# Reading a nanobody interface on adenosylmethionine decarboxylase

The starting design is a nanobody whose three CDR loops sit against a helical patch of adenosylmethionine decarboxylase from an unclassified Prasinovirus.

Target: MKHLIGLLEDCEIKTIQELDERMTRVAKFCEFTVVSQAFHQFEPFGATGVLVLAESHFSAHTYPEHRKVYLDVFCCSADFDPKKCAKIIEIIFGGKLEWQVVIR

Starting nanobody: QVQLQESGGGLVQAGGSLRLSCVASGRTFSDYYDVWFRQAPGKERKFVAAILEDITRYAESVKGRFTISRDNAKNTVHLQMNSLKPEDTAVYYCHSFDIRSGQDYWGKGTQVTVSS

This is the structural model for those sequences.
Amino acid sequence: MKHLIGLLEDCEIKTIQELDERMTRVAKFCEFTVVSQAFHQFEPFGATGVLVLAESHFSAHTYPEHRKVYLDVFCCSADFDPKKCAKIIEIIFGGKLEWQVVIR
Amino acid sequence: QVQLQESGGGLVQAGGSLRLSCVASGRTFSDYYDVWFRQAPGKERKFVAAILEDITRYAESVKGRFTISRDNAKNTVHLQMNSLKPEDTAVYYCHSFDIRSGQDYWGKGTQVTVSS
Repeated sequence: MKHLIGLLEDCEIKTIQELDERMTRVAKFCEFTVVSQAFHQFEPFGATGVLVLAESHFSAHTYPEHRKVYLDVFCCSADFDPKKCAKIIEIIFGGKLEWQVVIR
Repeated sequence: QVQLQESGGGLVQAGGSLRLSCVASGRTFSDYYDVWFRQAPGKERKFVAAILEDITRYAESVKGRFTISRDNAKNTVHLQMNSLKPEDTAVYYCHSFDIRSGQDYWGKGTQVTVSS
């Protein structure tokens, strides 16, 4: 099982609405099947989101005061390509993604 | 096979404008990440602007001066370059990334020269 762990630098996301749009678009291009989701808005800004995938999950935690987003994608599909997923995340979210894959 | 052809380059005075076009042939999907890069002599190829669906991104050095757009019906990507400066002088390359396959394609480039 491949687990993508990442940190986006220079990425400022303040609200659930911004985060939801980006995560949903990443799921579209990565061809993930989203079965449910949960988001939380922090004050004065910042958000956490989780997409529950048919194959596992995609989560993100934003820290706009530091212009960072912490994220992970755990996907059980044999077709999951973390390198492609990382590029799509960087394209959709913006900023610079530092990432690694943990085999589990 | 996807092929990219740039056009619209040339010589222009500082403060002037040019519109670059990149015509893509052999692609049938709208799921392409299209990018303009530029390369000055003896330097690394640098990012200029990118477009995917309604998402656009710009290098800081061109924000407010350059606009990227795409005409999906004509399979054409445009770069409108306004308020041109001598430092914008470079060969401009069109690049297309197929999000589904992960394959990428490069044009041959078009020269832009901005005189003082």

Numbering is sequential along each chain, not by an antibody scheme. The binder covers the target's hydrophobic Phe29, Ile88, Ile91 and Ile92, and reaches the basic Arg25, Lys28, Lys84 and Lys87 around them. All structures and outcomes here come from computation, not experiment. Each mutant is compared with the template, the best design so far.

## Binder Lys52 and Leu55

We put lysine in place of Leu52, which rests on target Phe29, and leucine in place of Ile55, which rests on target Arg25. Predicted binding deteriorates sharply, and no reliable pose emerges. A charge against an aromatic ring may be costly, though the swaps are not separated.

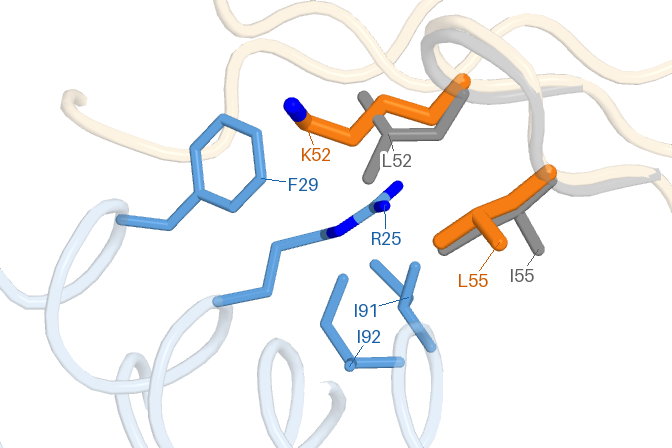
Binder Lys52 and Leu55 overlaid on the template's pose near target Arg25, Phe29, Ile91 and Ile92, with old side chains gray, new ones orange and target residues blue. Throughout, dashed lines are the polar contacts of just the one model drawn; the text counts only contacts that most of the models share.

## Binder Arg31, His33 and Arg55

This mutant has arginine in place of Asp31, histidine in place of Tyr33 and arginine in place of Ile55. The old residues touch target Phe29, Ile91 and Arg25, respectively. Predicted affinity falls steeply, and the pose is uncertain. Added positive charge plausibly clashes with the basic rim.

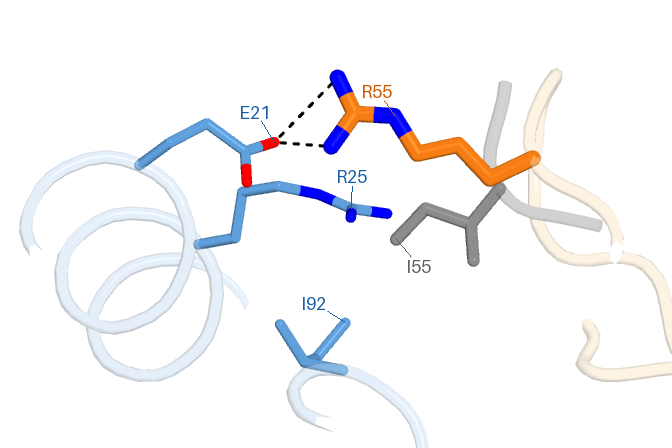
Binder Arg55 with target Glu21, Arg25 and Ile92.

## Binder Tyr57 and Tyr97

Tyrosine goes in place of both Arg57, which hydrogen-bonds to the backbone of target Ile91 and Ile92, and Phe97, which lies against target Lys87. In silico, this should lower affinity greatly. No dependable pose remains, but losing arginine's hydrogen bonds is one possible cause.

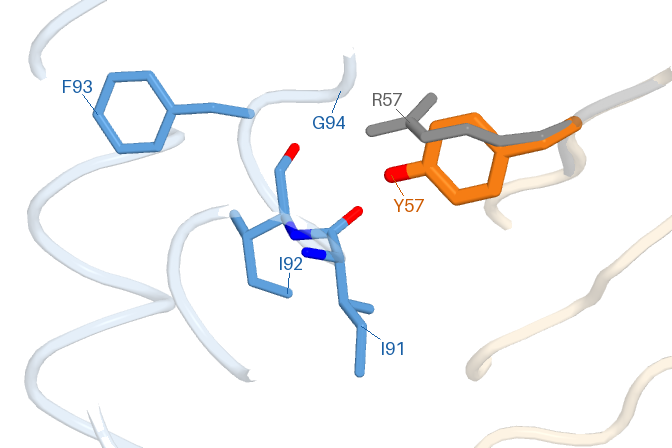
Binder Tyr57 overlaid on the template's pose near target Ile91, Ile92, Phe93 and Gly94.

## Binder Met31, Arg33 and Arg52

Here we have methionine in place of Asp31 and arginine in place of both Tyr33 and Leu52. Tyr33 meets target Ile91, while the others meet target Phe29. Modelled binding deteriorates badly, with no trustworthy placement. Burying charges on hydrophobic surface is the likely problem.

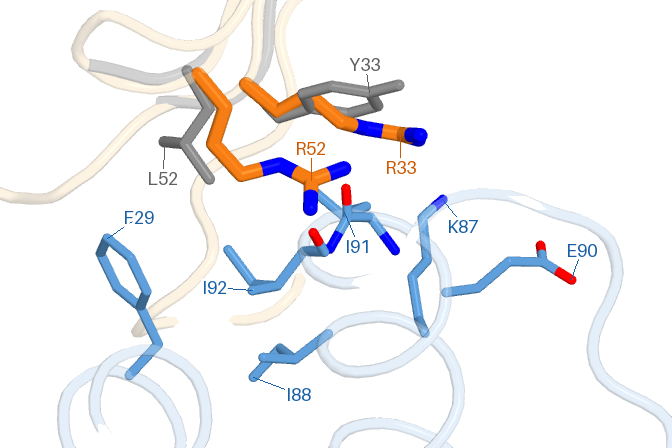
Binder Arg33 and Arg52 overlaid on the template's pose near target Phe29, Lys87, Glu90 and Ile91.

## Binder Met52 and Trp99

Methionine goes in place of Leu52, and tryptophan in place of Ile99. Both old residues contact target Phe29, and Ile99 also contacts target Ile88. Expected affinity falls a long way, and the pose is unresolved. Tryptophan may be too bulky here.

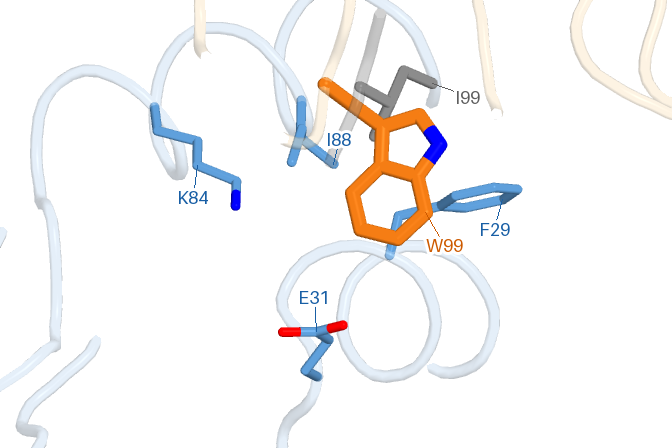
Binder Trp99 with target Phe29, Glu31, Lys84 and Ile88.

## Binder Asp33 and Lys100

We put aspartate in place of Tyr33, on target Ile91, and lysine in place of Arg100, which pairs with target Glu31 and hydrogen-bonds to target Lys84 through backbone. In silico, affinity should drop. The placement is doubtful, but a carboxylate probably suits isoleucine poorly.

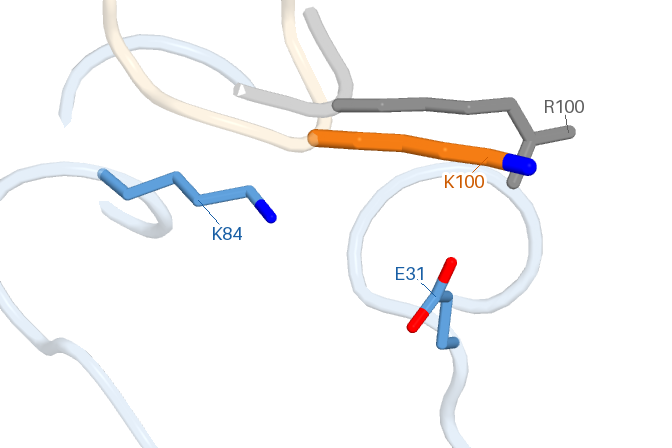
Binder Lys100 with target Glu31 and Lys84.

## Binder Met53 and Asp55

Methionine goes in place of Glu53, which forms salt bridges with target Arg25 and Lys28 and touches target Phe29. Aspartate goes in place of Ile55, on target Arg25. Predicted binding deteriorates, without a credible pose. Relocating the acid may sacrifice both ion pairing and nonpolar packing.

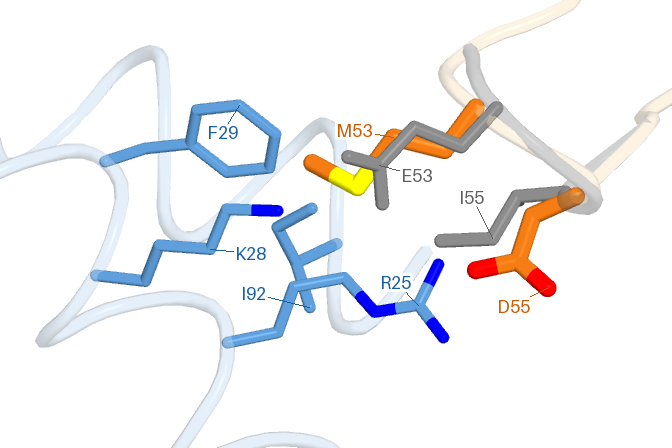
Binder Met53 and Asp55 overlaid on the template's pose near target Arg25, Lys28, Phe29 and Ile92.

## Binder Phe52 and Ile56

When we put phenylalanine in place of Leu52, on target Phe29, and isoleucine in place of Thr56, which has no stable contact, predicted affinity rises. This mutant becomes the template.

Phe52 spans target Phe29, Ile91 and Ile92, while Ile56 stays off the target. Binder Tyr33 gains target Lys87, though salt bridges to target Lys28 and Glu31 disappear. Broader hydrophobic coverage may help, but neither swap is tested alone.

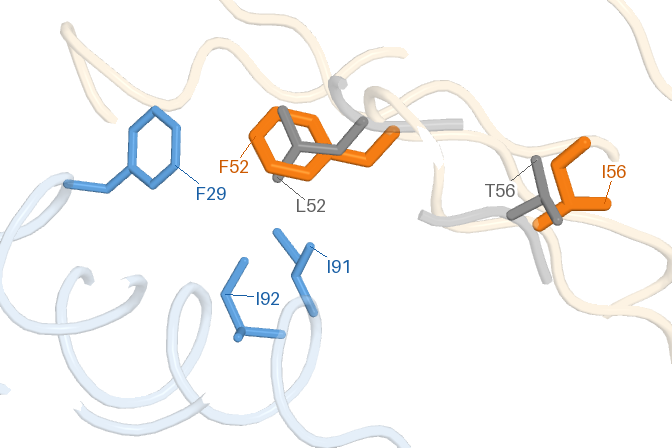
Binder Phe52 and Ile56 with target Phe29, Ile91 and Ile92.

## Binder Glu31, Ala55 and Leu99

We try glutamate in place of Asp31, now only grazing target Phe29; alanine in place of Ile55, on target Arg25 and Ile92; and leucine in place of Ile99, on target Phe29 and Ile88. In silico, this should lower affinity.

Glu31 settles against target Phe29, and Leu99 trades target Ile88 for Ile91. Ala55 loses contact, and binder Asp54 loses its salt bridge to target Arg25. That loosened CDR2 edge may outweigh a new salt bridge from binder Asp104 to target Lys87.

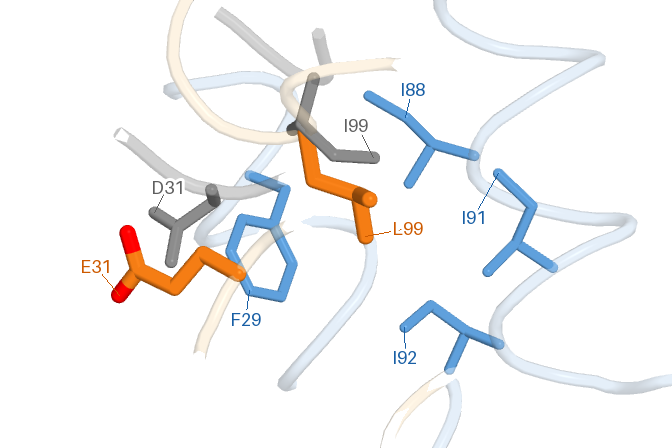
Binder Glu31 and Leu99 with target Phe29, Ile88, Ile91 and Ile92.

## Binder Leu55 and Trp97

Leucine goes in place of Ile55, on target Arg25 and Ile92, and tryptophan in place of Phe97, on target Lys87 and Ile91. Modelled binding improves, and both swaps enter the template.

Leu55 keeps the same partners. Trp97 extends to target Lys84 and Ile88, and binder Ile99 gains a backbone hydrogen bond to target Lys84, although some contacts elsewhere lapse. The broad indole probably suits the isoleucines and the lysines' nonpolar stems.

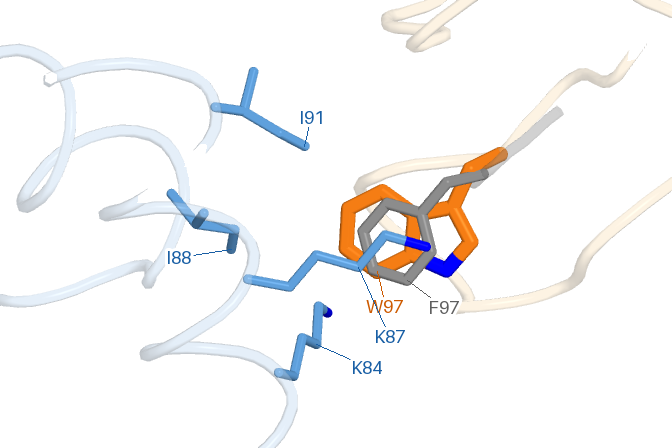
Binder Trp97 with target Lys84, Lys87, Ile88 and Ile91.

## Binder Val55 and Phe97

At those same contacts we put valine in place of Leu55 and phenylalanine in place of Trp97. Predicted affinity falls sharply. Val55 only brushes target Arg25, Phe97 retreats to target Lys87 and Ile91, and the new backbone hydrogen bond disappears. Reach seems to matter at one or both positions.

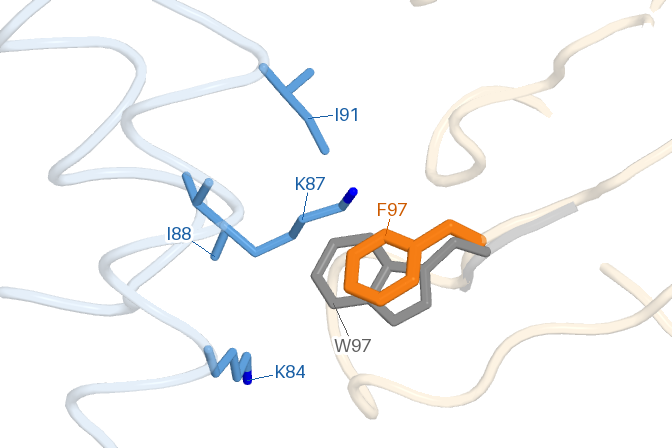
Binder Phe97 with target Lys84, Lys87, Ile88 and Ile91.

## Binder Ser33 and Asp53

Serine goes in place of Tyr33, on target Ile91, and aspartate in place of Glu53, which pairs with target Arg25 and touches target Phe29. In silico, affinity should drop greatly. Both new residues keep those partners, so the contacts do not explain the loss.

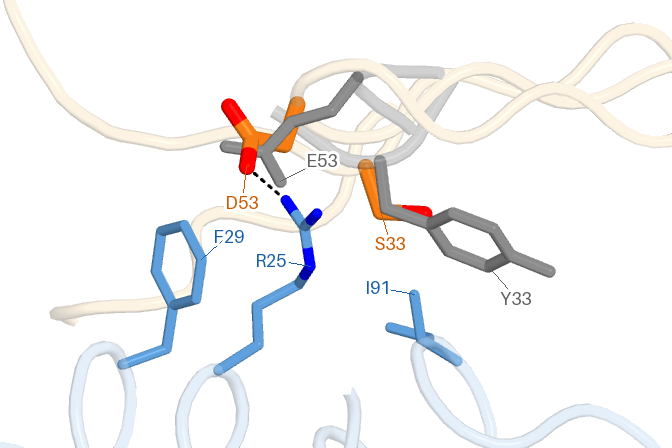
Binder Ser33 and Asp53 with target Arg25, Phe29 and Ile91.

## Binder Val33 and Asp53

At the same sites we try valine in place of Tyr33, again with aspartate in place of Glu53. Predicted binding deteriorates markedly. Val33 keeps target Ile91 and Asp53 keeps target Arg25, but Asp53 leaves target Phe29 and binder Arg100 loses its backbone hydrogen bond. The shorter acid is the shared suspect, although both mutants also remove tyrosine.

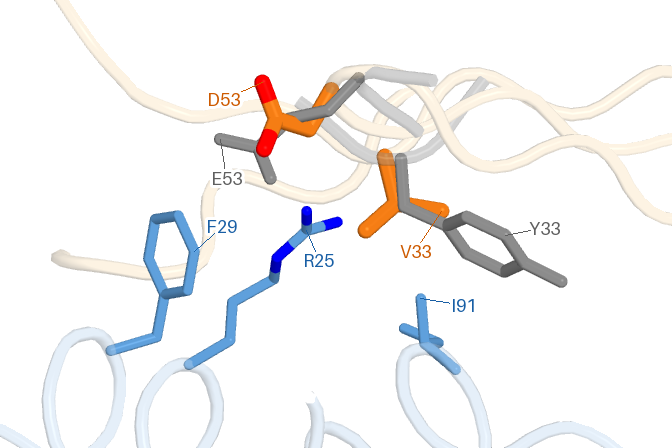
Binder Val33 and Asp53 with target Arg25, Phe29 and Ile91.

## Binder His29, His33 and Leu99

We put histidine in place of both the binder's own Phe29, which has no lasting contact, and Tyr33, on target Ile91. Leucine goes in place of Ile99, which contacts target Phe29, Ile88 and Lys84. Expected affinity rises, and all three swaps join the template.

His29 stays off the target, His33 keeps Ile91, and Leu99 keeps its hydrophobic partners but not the hydrogen bond to Lys84. The contacts leave the gain unexplained. His33 and Leu99 each appeared in a losing mutant, so a swap's company matters.

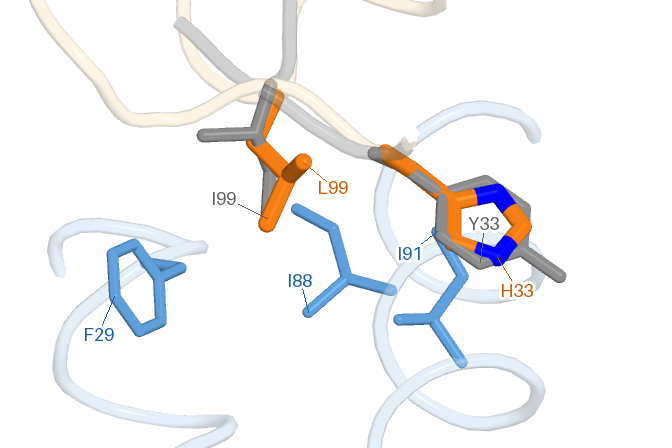
Binder His33 and Leu99 with target Phe29, Ile88 and Ile91.

## Binder Asn33 and Leu52

Asparagine goes in place of His33, on target Ile91, and leucine in place of Phe52, on target Phe29 and Ile91. In silico, affinity should barely change, and the template stays.

Both keep their partners. Binder Glu53 and Arg57 regain polar contacts, while binder Asp54 nears the like-charged target Glu21, perhaps offsetting them. Rings appear dispensable here in this background.

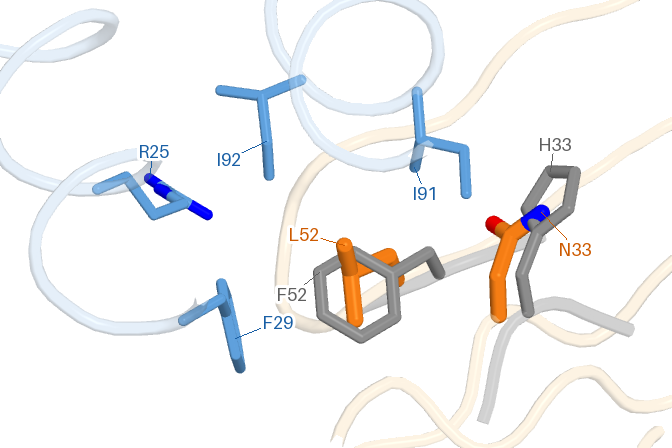
Binder Asn33 and Leu52 with target Arg25, Phe29, Ile91 and Ile92.

## Binder Asp30 and Glu103

We put aspartate in place of Ser30 and glutamate in place of Gln103, neither of which holds a target contact. Predicted binding holds steady, and the template is kept. The new acids also find no partner, which probably explains their small effect.

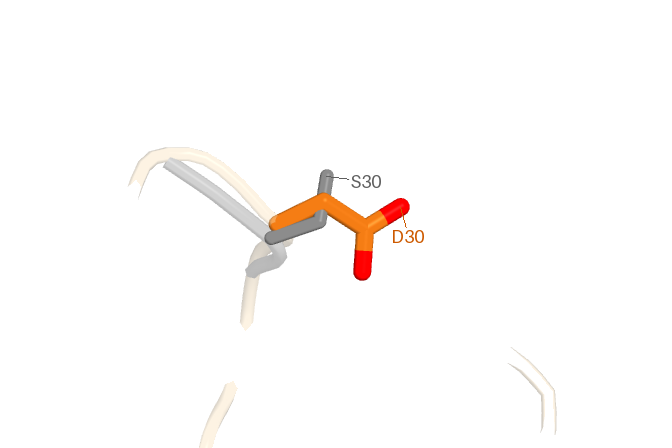
Binder Asp30, with no target residue close enough to draw.

## What the target wants

The best design carries His29, His33, Phe52, Leu55, Ile56, Trp97 and Leu99. Its modelled interface is confident, and its predicted binding is far better than the start's.

Final nanobody: QVQLQESGGGLVQAGGSLRLSCVASGRTHSDYHDVWFRQAPGKERKFVAAIFEDLIRYAESVKGRFTISRDNAKNTVHLQMNSLKPEDTAVYYCHSWDLRSGQDYWGKGTQVTVSS

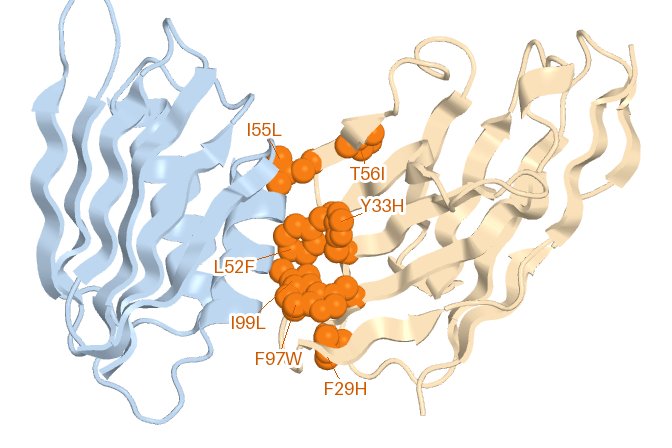
The final complex, with the target pale blue, the binder pale orange and side chains changed from the start as orange spheres.

The predictions favor a hydrophobic center: phenylalanine or leucine at binder position 52 over target Phe29 and Ile91, leucine at 99 over target Phe29 and Ile88, and tryptophan at 97 along the target helix from Lys84 to Ile91. Binder position 55 suits leucine or isoleucine, long enough to reach target Arg25 and Ile92, and 33 accepts histidine, asparagine or tyrosine against target Ile91.

At the rim, they favor well-placed acids: binder Glu53 and Asp54 pair with target Arg25, and binder Asp104 with target Lys87. Binder Asp31 rests on target Phe29, and binder Arg100 keeps a backbone hydrogen bond to target Lys84.

They disfavor charges at binder positions 33, 52 and 55, short side chains at 53 and 55, and possibly extra bulk at 99. Every mutant combines swaps, so each preference remains an inference.